# Reshaping a minibinder against a fungal CENP-V/GFA domain

The binder covers a largely hydrophobic patch of beta strands, edged by loops bearing aromatic and positively charged side chains. This surface belongs to the target, a CENP-V/GFA domain-containing protein from *Phellinidium pouzarii*.

Target sequence, possibly one domain of the protein: MIDFAKSVMLGTAYTNMSVHEVSVSPESLPSFMTWPEGAEIKTFTGGCHCRKFAYELEHPVLEARPPISCNCSACTQMGEIFVYAREARFRFTTGSLDETSVYEWNKKMIKRRFCPVCSSNILFTGFGLVGVNVHTFDGIDVNSLELEFIDRKNI

Starting binder, 94 residues: GVRMELLKLRDRFLVLFEQFKAAKTGLAKMRVAKKVAKILMKQQDLLDEHPGMSDANRAIIKEVWARIEANEEMRMVLFEYYVHYFTPDDDDDN

Backbone model:
Amino acid sequence: MIDFAKSVMLGTAYTNMSVHEVSVSPESLPSFMTWPEGAEIKTFTGGCHCRKFAYELEHPVLEARPPISCNCSACTQMGEIFVYAREARFRFTTGSLDETSVYEWNKKMIKRRFCPVCSSNILFTGFGLVGVNVHTFDGIDVNSLELEFIDRKNI
Amino acid sequence: GVRMELLKLRDRFLVLFEQFKAAKTGLAKMRVAKKVAKILMKQQDLLDEHPGMSDANRAIIKEVWARIEANEEMRMVLFEYYVHYFTPDDDDDN
């Protein structure tokens, strides 16, 4: 039996640059979770600035599935760009989920998790899924990335 | 009482669950997911207001979540909704 309160698999320079806004197609479900068939899967590593946390994430190469930028207030104010994956694709190599600080503002459906020492926004969790902040990837040149923009006003 | 409200929420969820499975477009599925999200928020309000809630009443809530957990597409659409499309005004407790 799944205790939903504990395993909400199931419940958060950038984001206001509107030059490349691209709406998510309403006919594509689930659009941001759809990985291209045959795409190369890579193990990304990352962590917070102070390295209290470090992780591995299995995800398609970013050229095949670009990171997501969203204009909702949480993503904008937290400065997040992210990729999504099933939670089984993500694992901490230093630290643990329980050691993260949690921000949840709305009925505890999504937990936005950050480092209590250096304030890095690492990931958000809920519904058996993770969203990982690409700014925390090791060796990433964020300014060179192609991004997919979500315009939340279309729902 | 609380049991009556939980049963009404579950019954409404079951209708929405069938509507979600029948919906033909991503937009239609997202619109149903928005309504499901409101059910889930009201269930959480009842849990918060009644911390001594009986196991029988908790089972009604767990029945809803079991159906969601078993349907990966619904889980993904709810996640997308809560991350990208949820606004404070969708939380009608304020």

The binder's fourth helix lies across target Tyr84, Ile110, Phe124 and Phe127, while its second helix and tail meet the target loop around Lys107. All structures and effects on binding described here are computed, not measured. Each trial alters the baseline, the best design so far, and is ranked against it by predicted binding.

## Trial 1

Valine in place of Phe79 and leucine in place of Tyr85, both in the binder's fourth helix, rank far lower. In the baseline, Phe79 nestles among target residues including Tyr84, Ile110 and Phe124, while Tyr85 rests on target Ile150, Arg152 and Ile155. The variant cannot be placed reliably. Smaller side chains may leave gaps, though either change could be responsible.

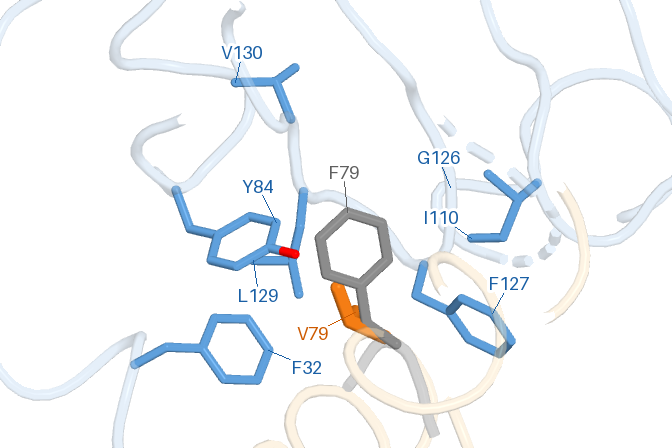
Valine (orange) in place of binder Phe79 (gray), overlaid on the baseline pose, with target residues including Tyr84, Ile110 and Phe127 in blue. These views use one predicted model apiece and draw its polar contacts as dashes; some don't hold up in repeat predictions, and the text doesn't count them.

## Trial 2

With glutamine in place of Arg75 and methionine in place of Phe79, the design ranks higher. Gln75 keeps arginine's hydrogen bond to the backbone of target Phe127 and adds one to target Arg86. Met79 covers nearly the same hydrophobic patch as phenylalanine, losing target Val130. Removing a positive charge near Arg86 may help, as may methionine's flexible fit. Both changes enter the baseline, their effects unseparated.

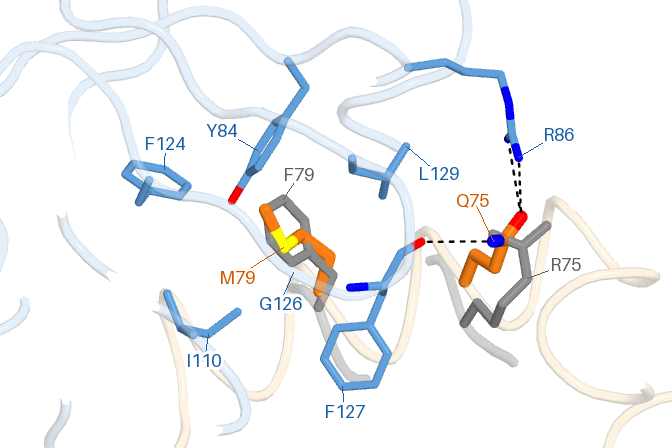
Glutamine and methionine in place of binder Arg75 and Phe79, with target Arg86, Ile110, Phe124 and Phe127.

## Trial 3

Phenylalanine in place of Leu40 and glutamate in place of Gln75 rank far lower. Leu40, in the second helix, had touched target Met109 and Phe127, where a ring might be too bulky. Glutamate could attract target Arg86, but its side chain cannot donate a hydrogen bond as glutamine's can. With no dependable model of the complex, both explanations remain guesses.

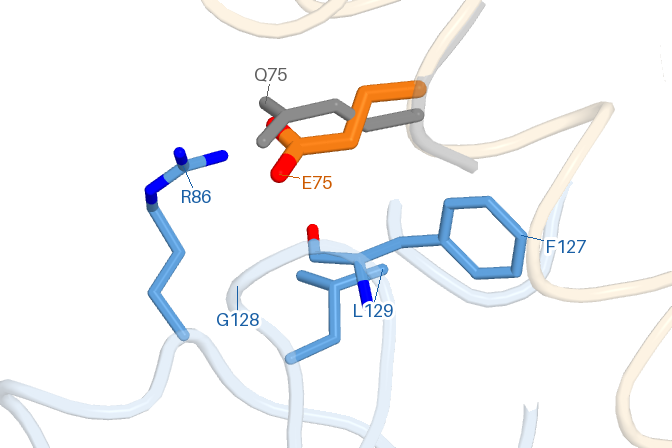
Glutamate in place of binder Gln75, overlaid on the baseline pose near target Arg86 and Phe127.

## Trial 4

The design ranks lower with glycine in place of Leu27 and arginine in place of Glu80. In the second helix, Leu27 had rested against target Pro26, whereas glycine only grazes target Glu27. In the fourth, Arg80 retains contact with target Phe32 and adds Leu29 and Ile150. Glycine's lost packing and poor helix-forming tendency may outweigh those gains, or the charge reversal may itself be costly.

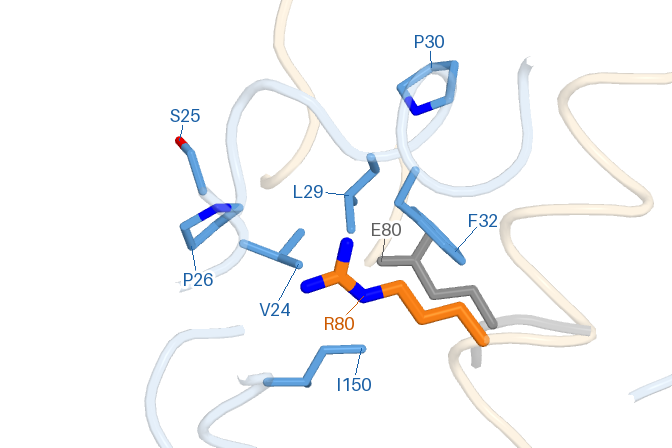
Arginine in place of binder Glu80, with target Leu29, Phe32 and Ile150.

## Trial 5

Leucine in place of Asp45 and tyrosine in place of Asp91 give a design that ranks far lower. Both aspartates, one in the second helix and one in the tail, had formed salt bridges with target Lys107. The variant's position is uncertain, but depriving that lysine of these negative partners is a plausible cause.

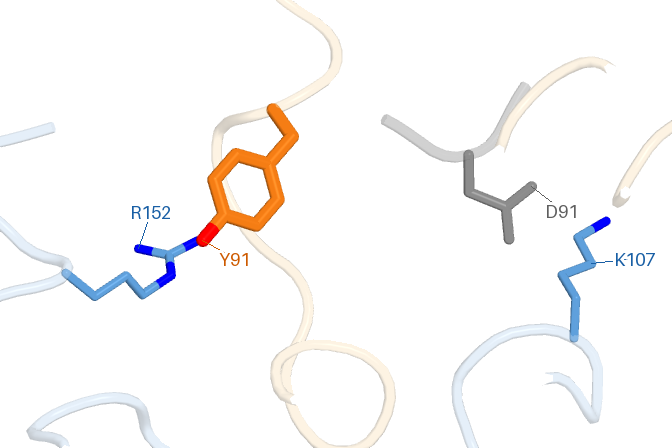
Tyrosine in place of binder Asp91, overlaid on the baseline pose near target Lys107 and Arg152.

## Trial 6

With leucine in place of Gln75 and lysine in place of His84, the binder ranks far lower. No trustworthy arrangement emerges. His84, late in the fourth helix, had fitted among target Phe32, Cys70, Phe82 and Ile150 and hydrogen-bonded to target Tyr84. A charged lysine probably suits that mostly nonpolar niche poorly, and leucine cannot reproduce the side-chain hydrogen bonds of Gln75.

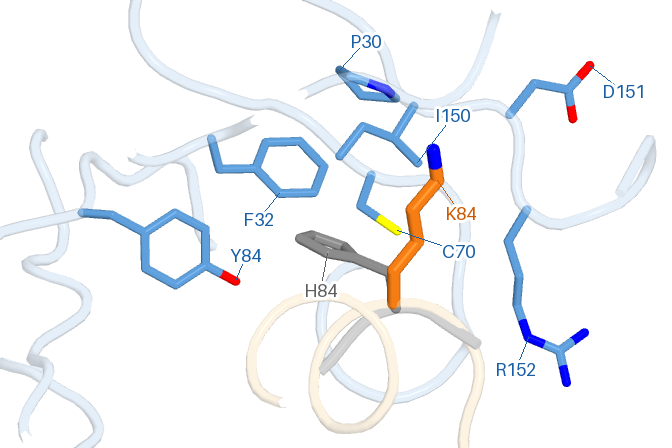
Lysine in place of binder His84, overlaid on the baseline pose near target Phe32, Cys70, Tyr84 and Ile150.

## Trial 7

Asparagine in place of Arg31 and leucine in place of Phe86 leave the ranking about level, so neither is kept. Position 31, in the second helix, makes no lasting target contact in either form. In the tail, Leu86 still touches target Asn106 but loses Trp105, suggesting that the contact between aromatic rings is dispensable.

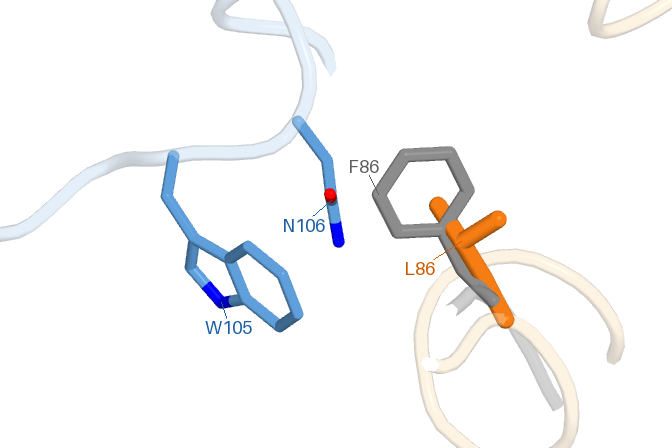
Leucine in place of binder Phe86, with target Trp105 and Asn106.

## Trial 8

A variant carrying leucine in place of His84 and tyrosine in place of Asp91 ranks far lower. Leu84 still meets target Phe32 and Ile150, but loses Cys70, Phe82 and the hydrogen bond to Tyr84. Tyr91 trades a salt bridge for a hydrogen bond and packing with target Lys107. The whole binder shifts, and its Glu72 loses a salt bridge to target Arg86. Either original residue may help hold the binder in position.

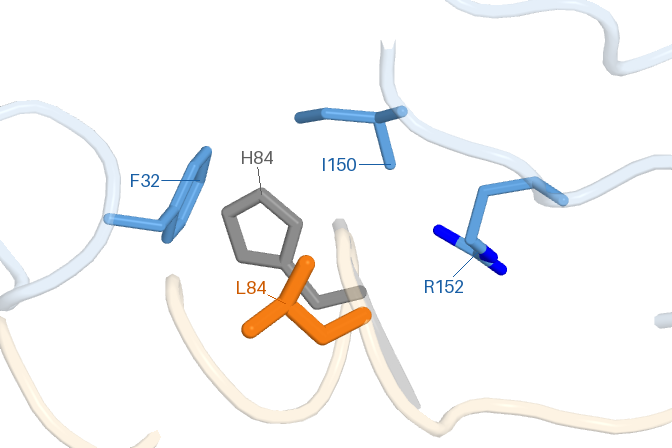
Leucine in place of binder His84, with the old binder overlaid on the new pose near target Phe32, Ile150 and Arg152.

## Trial 9

Tyrosine in place of Arg67 ranks higher and joins the baseline. Neither side chain at this third-helix position touches the target consistently. Elsewhere, binder Glu72 exchanges its salt bridge with target Arg86 for a backbone hydrogen bond, binder Gln75 loses its hydrogen bond to target Phe127, and binder Asp93 loses a salt bridge to target Lys107. These contacts do not explain the gain.

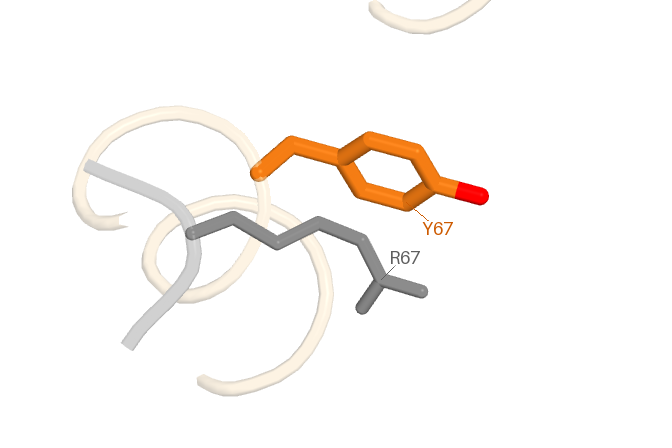
Tyrosine in place of binder Arg67, with no target residue near enough to draw.

## Trial 10

With arginine in place of Lys34 and aspartate in place of Glu69, the design ranks about the same, and the baseline stands. These positions, in the second and third helices, lack persistent target contacts before and after. Both changes also preserve charge, so the target probably encounters little difference.

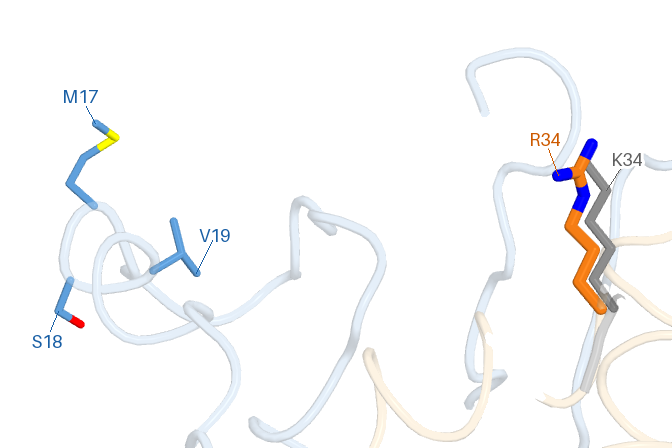
Arginine in place of binder Lys34, with target Met17, Ser18 and Val19.

## Trial 11

Valine in place of Leu40 and leucine in place of Glu80 rank far lower. Val40 still touches target Met109, while position 80 moves from target Pro30 to Leu29 and Phe32. Binder Asp45 loses its salt bridge to target Lys107, and binder Glu72 its hydrogen bond to target Arg86. The shorter, beta-branched valine may unsettle the second helix, although its effect is not isolated.

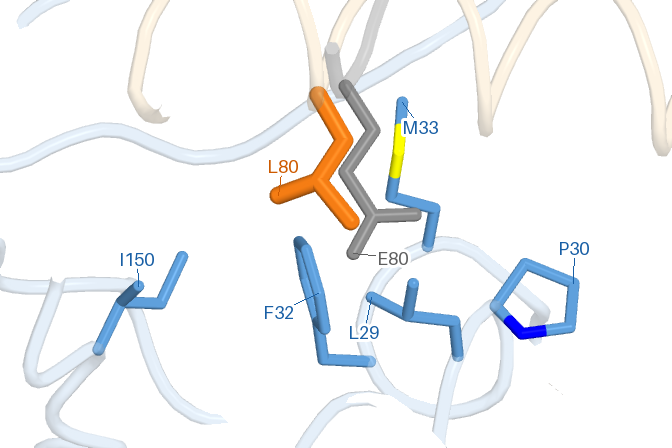
Leucine in place of binder Glu80, with target Leu29, Pro30 and Phe32.

## Trial 12

The binder ranks far lower with tryptophan in place of Leu47 and leucine in place of His84. Its placement on the target is unresolved. Leu47, in the second helix, had no regular target contact, though tryptophan could disturb the binder's own fold. Leucine at 84 again removes a ring able both to pack and to hydrogen-bond with target Tyr84, strengthening the suspicion that histidine matters.

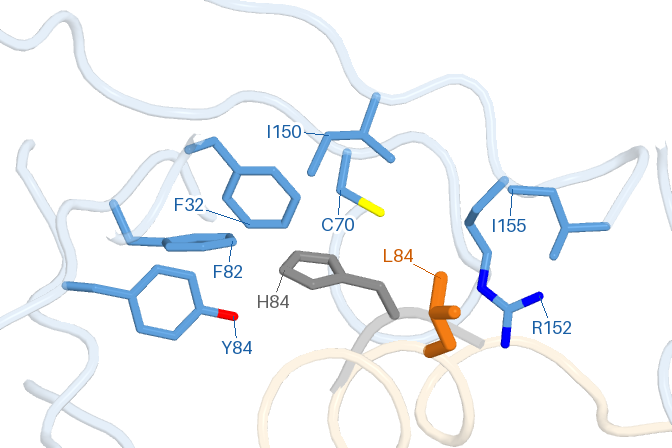
Leucine in place of binder His84, overlaid on the baseline pose near target Cys70, Phe82, Tyr84 and Ile150.

## Trial 13

Isoleucine in place of Asp45, together with glycine in place of Leu78, ranks far lower. Only the old contacts offer clues, since the new complex is too uncertain to read. Isoleucine cannot form aspartate's salt bridge with target Lys107. Glycine removes a side chain that lay against target Phe127 and may also loosen the fourth helix.

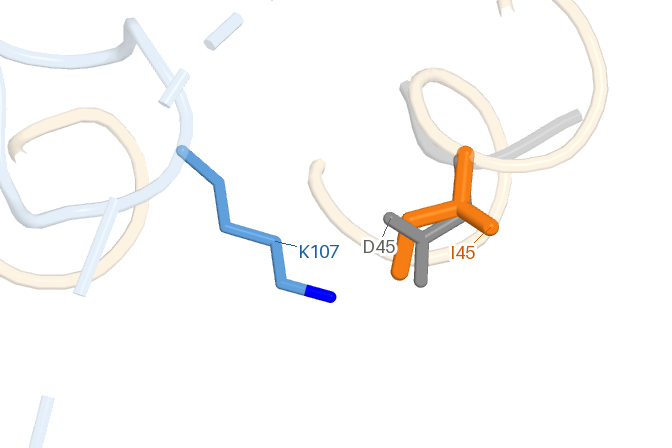
Isoleucine in place of binder Asp45, overlaid on the baseline pose near target Lys107.

## Trial 14

Aspartate in place of Met41 and lysine in place of Phe86 rank higher, and both are carried forward. Asp41, in the second helix, touches target Lys107 as methionine did, and its negative charge may suit that neighbor even without a salt bridge. Lys86 gives up contacts with target Trp105 and Arg152, but stays against target Asn106 and gains a backbone hydrogen bond to it. Either change could account for the improvement.

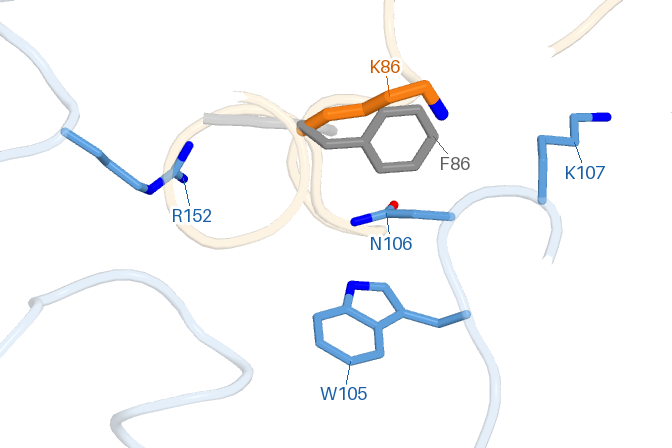
Lysine in place of binder Phe86, with target Trp105, Asn106, Lys107 and Arg152.

## Trial 15

With aspartate in place of Trp65 and threonine in place of Tyr82, the design ranks far lower. Trp65 had reached from the third helix to target Met109 and Phe127, and aspartate loses both. In the fourth helix, Tyr82 had covered those same residues plus target Asn106 and Ile110, whereas threonine reaches only Ile110. The large rings probably serve to bury this hydrophobic surface.

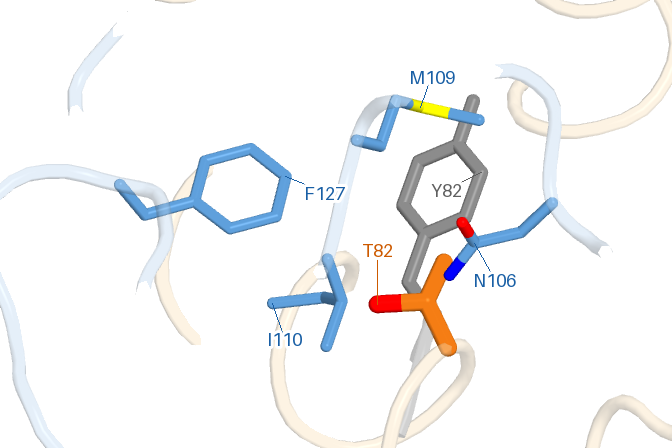
Threonine in place of binder Tyr82, with target Asn106, Met109, Ile110 and Phe127.

## Trial 16

Tryptophan in place of Tyr85 ranks about level with the baseline and is not adopted. The larger ring keeps contact with target Arg152 and Ile155, adding packing against Ile150 and a backbone hydrogen bond to Arg152. Meanwhile, binder Gln75 and His84 lose their packing against target Phe127 and Phe32, respectively. Gains and losses may cancel.

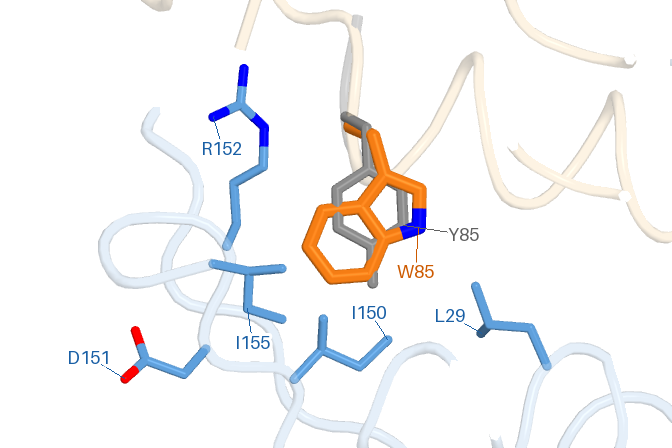
Tryptophan in place of binder Tyr85, with target Ile150, Arg152 and Ile155.

## Trial 17

The ranking hardly moves with isoleucine in place of Glu80, so glutamate stays. Isoleucine keeps target Phe32 and adds Met33, but binder Met79 and His84 lose contact with Met33 and Phe32, respectively. Packing seems to be redistributed. This tolerance of a hydrophobic residue hints that Val40 was the more costly change in trial 11.

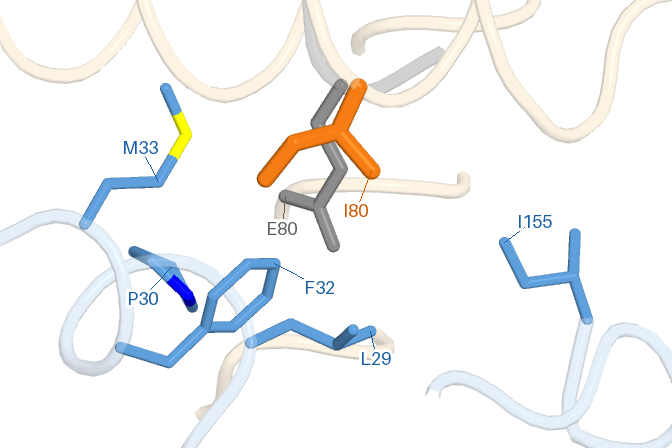
Isoleucine in place of binder Glu80, with target Phe32 and Met33.

## Trial 18

Aspartate in place of Pro88 ranks about the same, leaving the baseline unchanged. The tail proline had leaned on target Trp105, while aspartate finds no regular partner. As in trials 7 and 14, a contact with that tryptophan appears expendable.

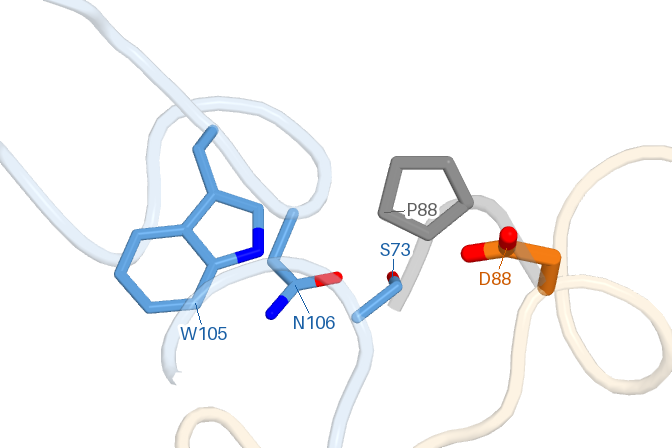
Aspartate in place of binder Pro88, with target Ser73, Trp105 and Asn106.

## The resulting design

The best design comes from trial 14 and ranks far higher than the start, with a confidently predicted interface. It carries Asp41, Tyr67, Gln75, Met79 and Lys86.

Final sequence: GVRMELLKLRDRFLVLFEQFKAAKTGLAKMRVAKKVAKILDKQQDLLDEHPGMSDANRAIIKEVWAYIEANEEMQMVLMEYYVHYKTPDDDDDN

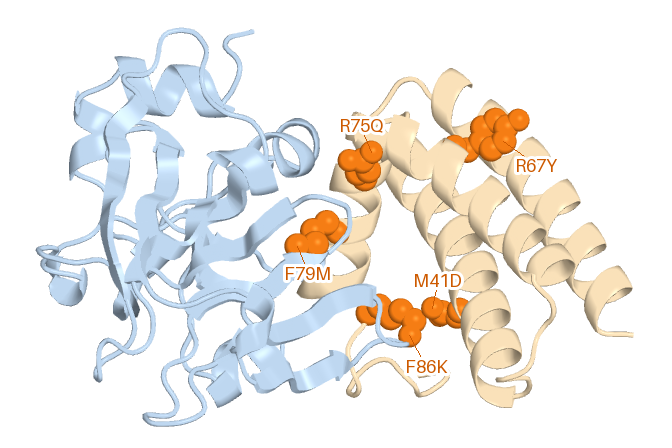
The whole final complex, with the target pale blue, the binder pale orange and side chains that differ from the start as orange spheres.

## What this target wants

The predictions favor a fourth helix that fills the target's hydrophobic patch, with a sizeable nonpolar side chain such as methionine at binder position 79. Binder Leu40, Trp65, Leu78 and Tyr82 surround target Phe127. Histidine appears preferred at binder position 84, where it combines packing with a hydrogen bond, and neutral, polar glutamine at 75, facing target Arg86.

At the rim, the predictions favor negative charge near target Lys107, from binder Asp45 and perhaps Asp41. Tyrosine at binder position 67 helps for reasons the contacts do not reveal. There is more freedom at binder positions 80, 86 and 88, and 85 accepts either tyrosine or tryptophan.

The predictions argue against shrinking the central hydrophobic residues, replacing binder His84 or Leu40, stripping away the acidic partners of target Lys107, or putting glycine at helical contact positions. These cautions all come from paired changes, so each residue's share remains an inference.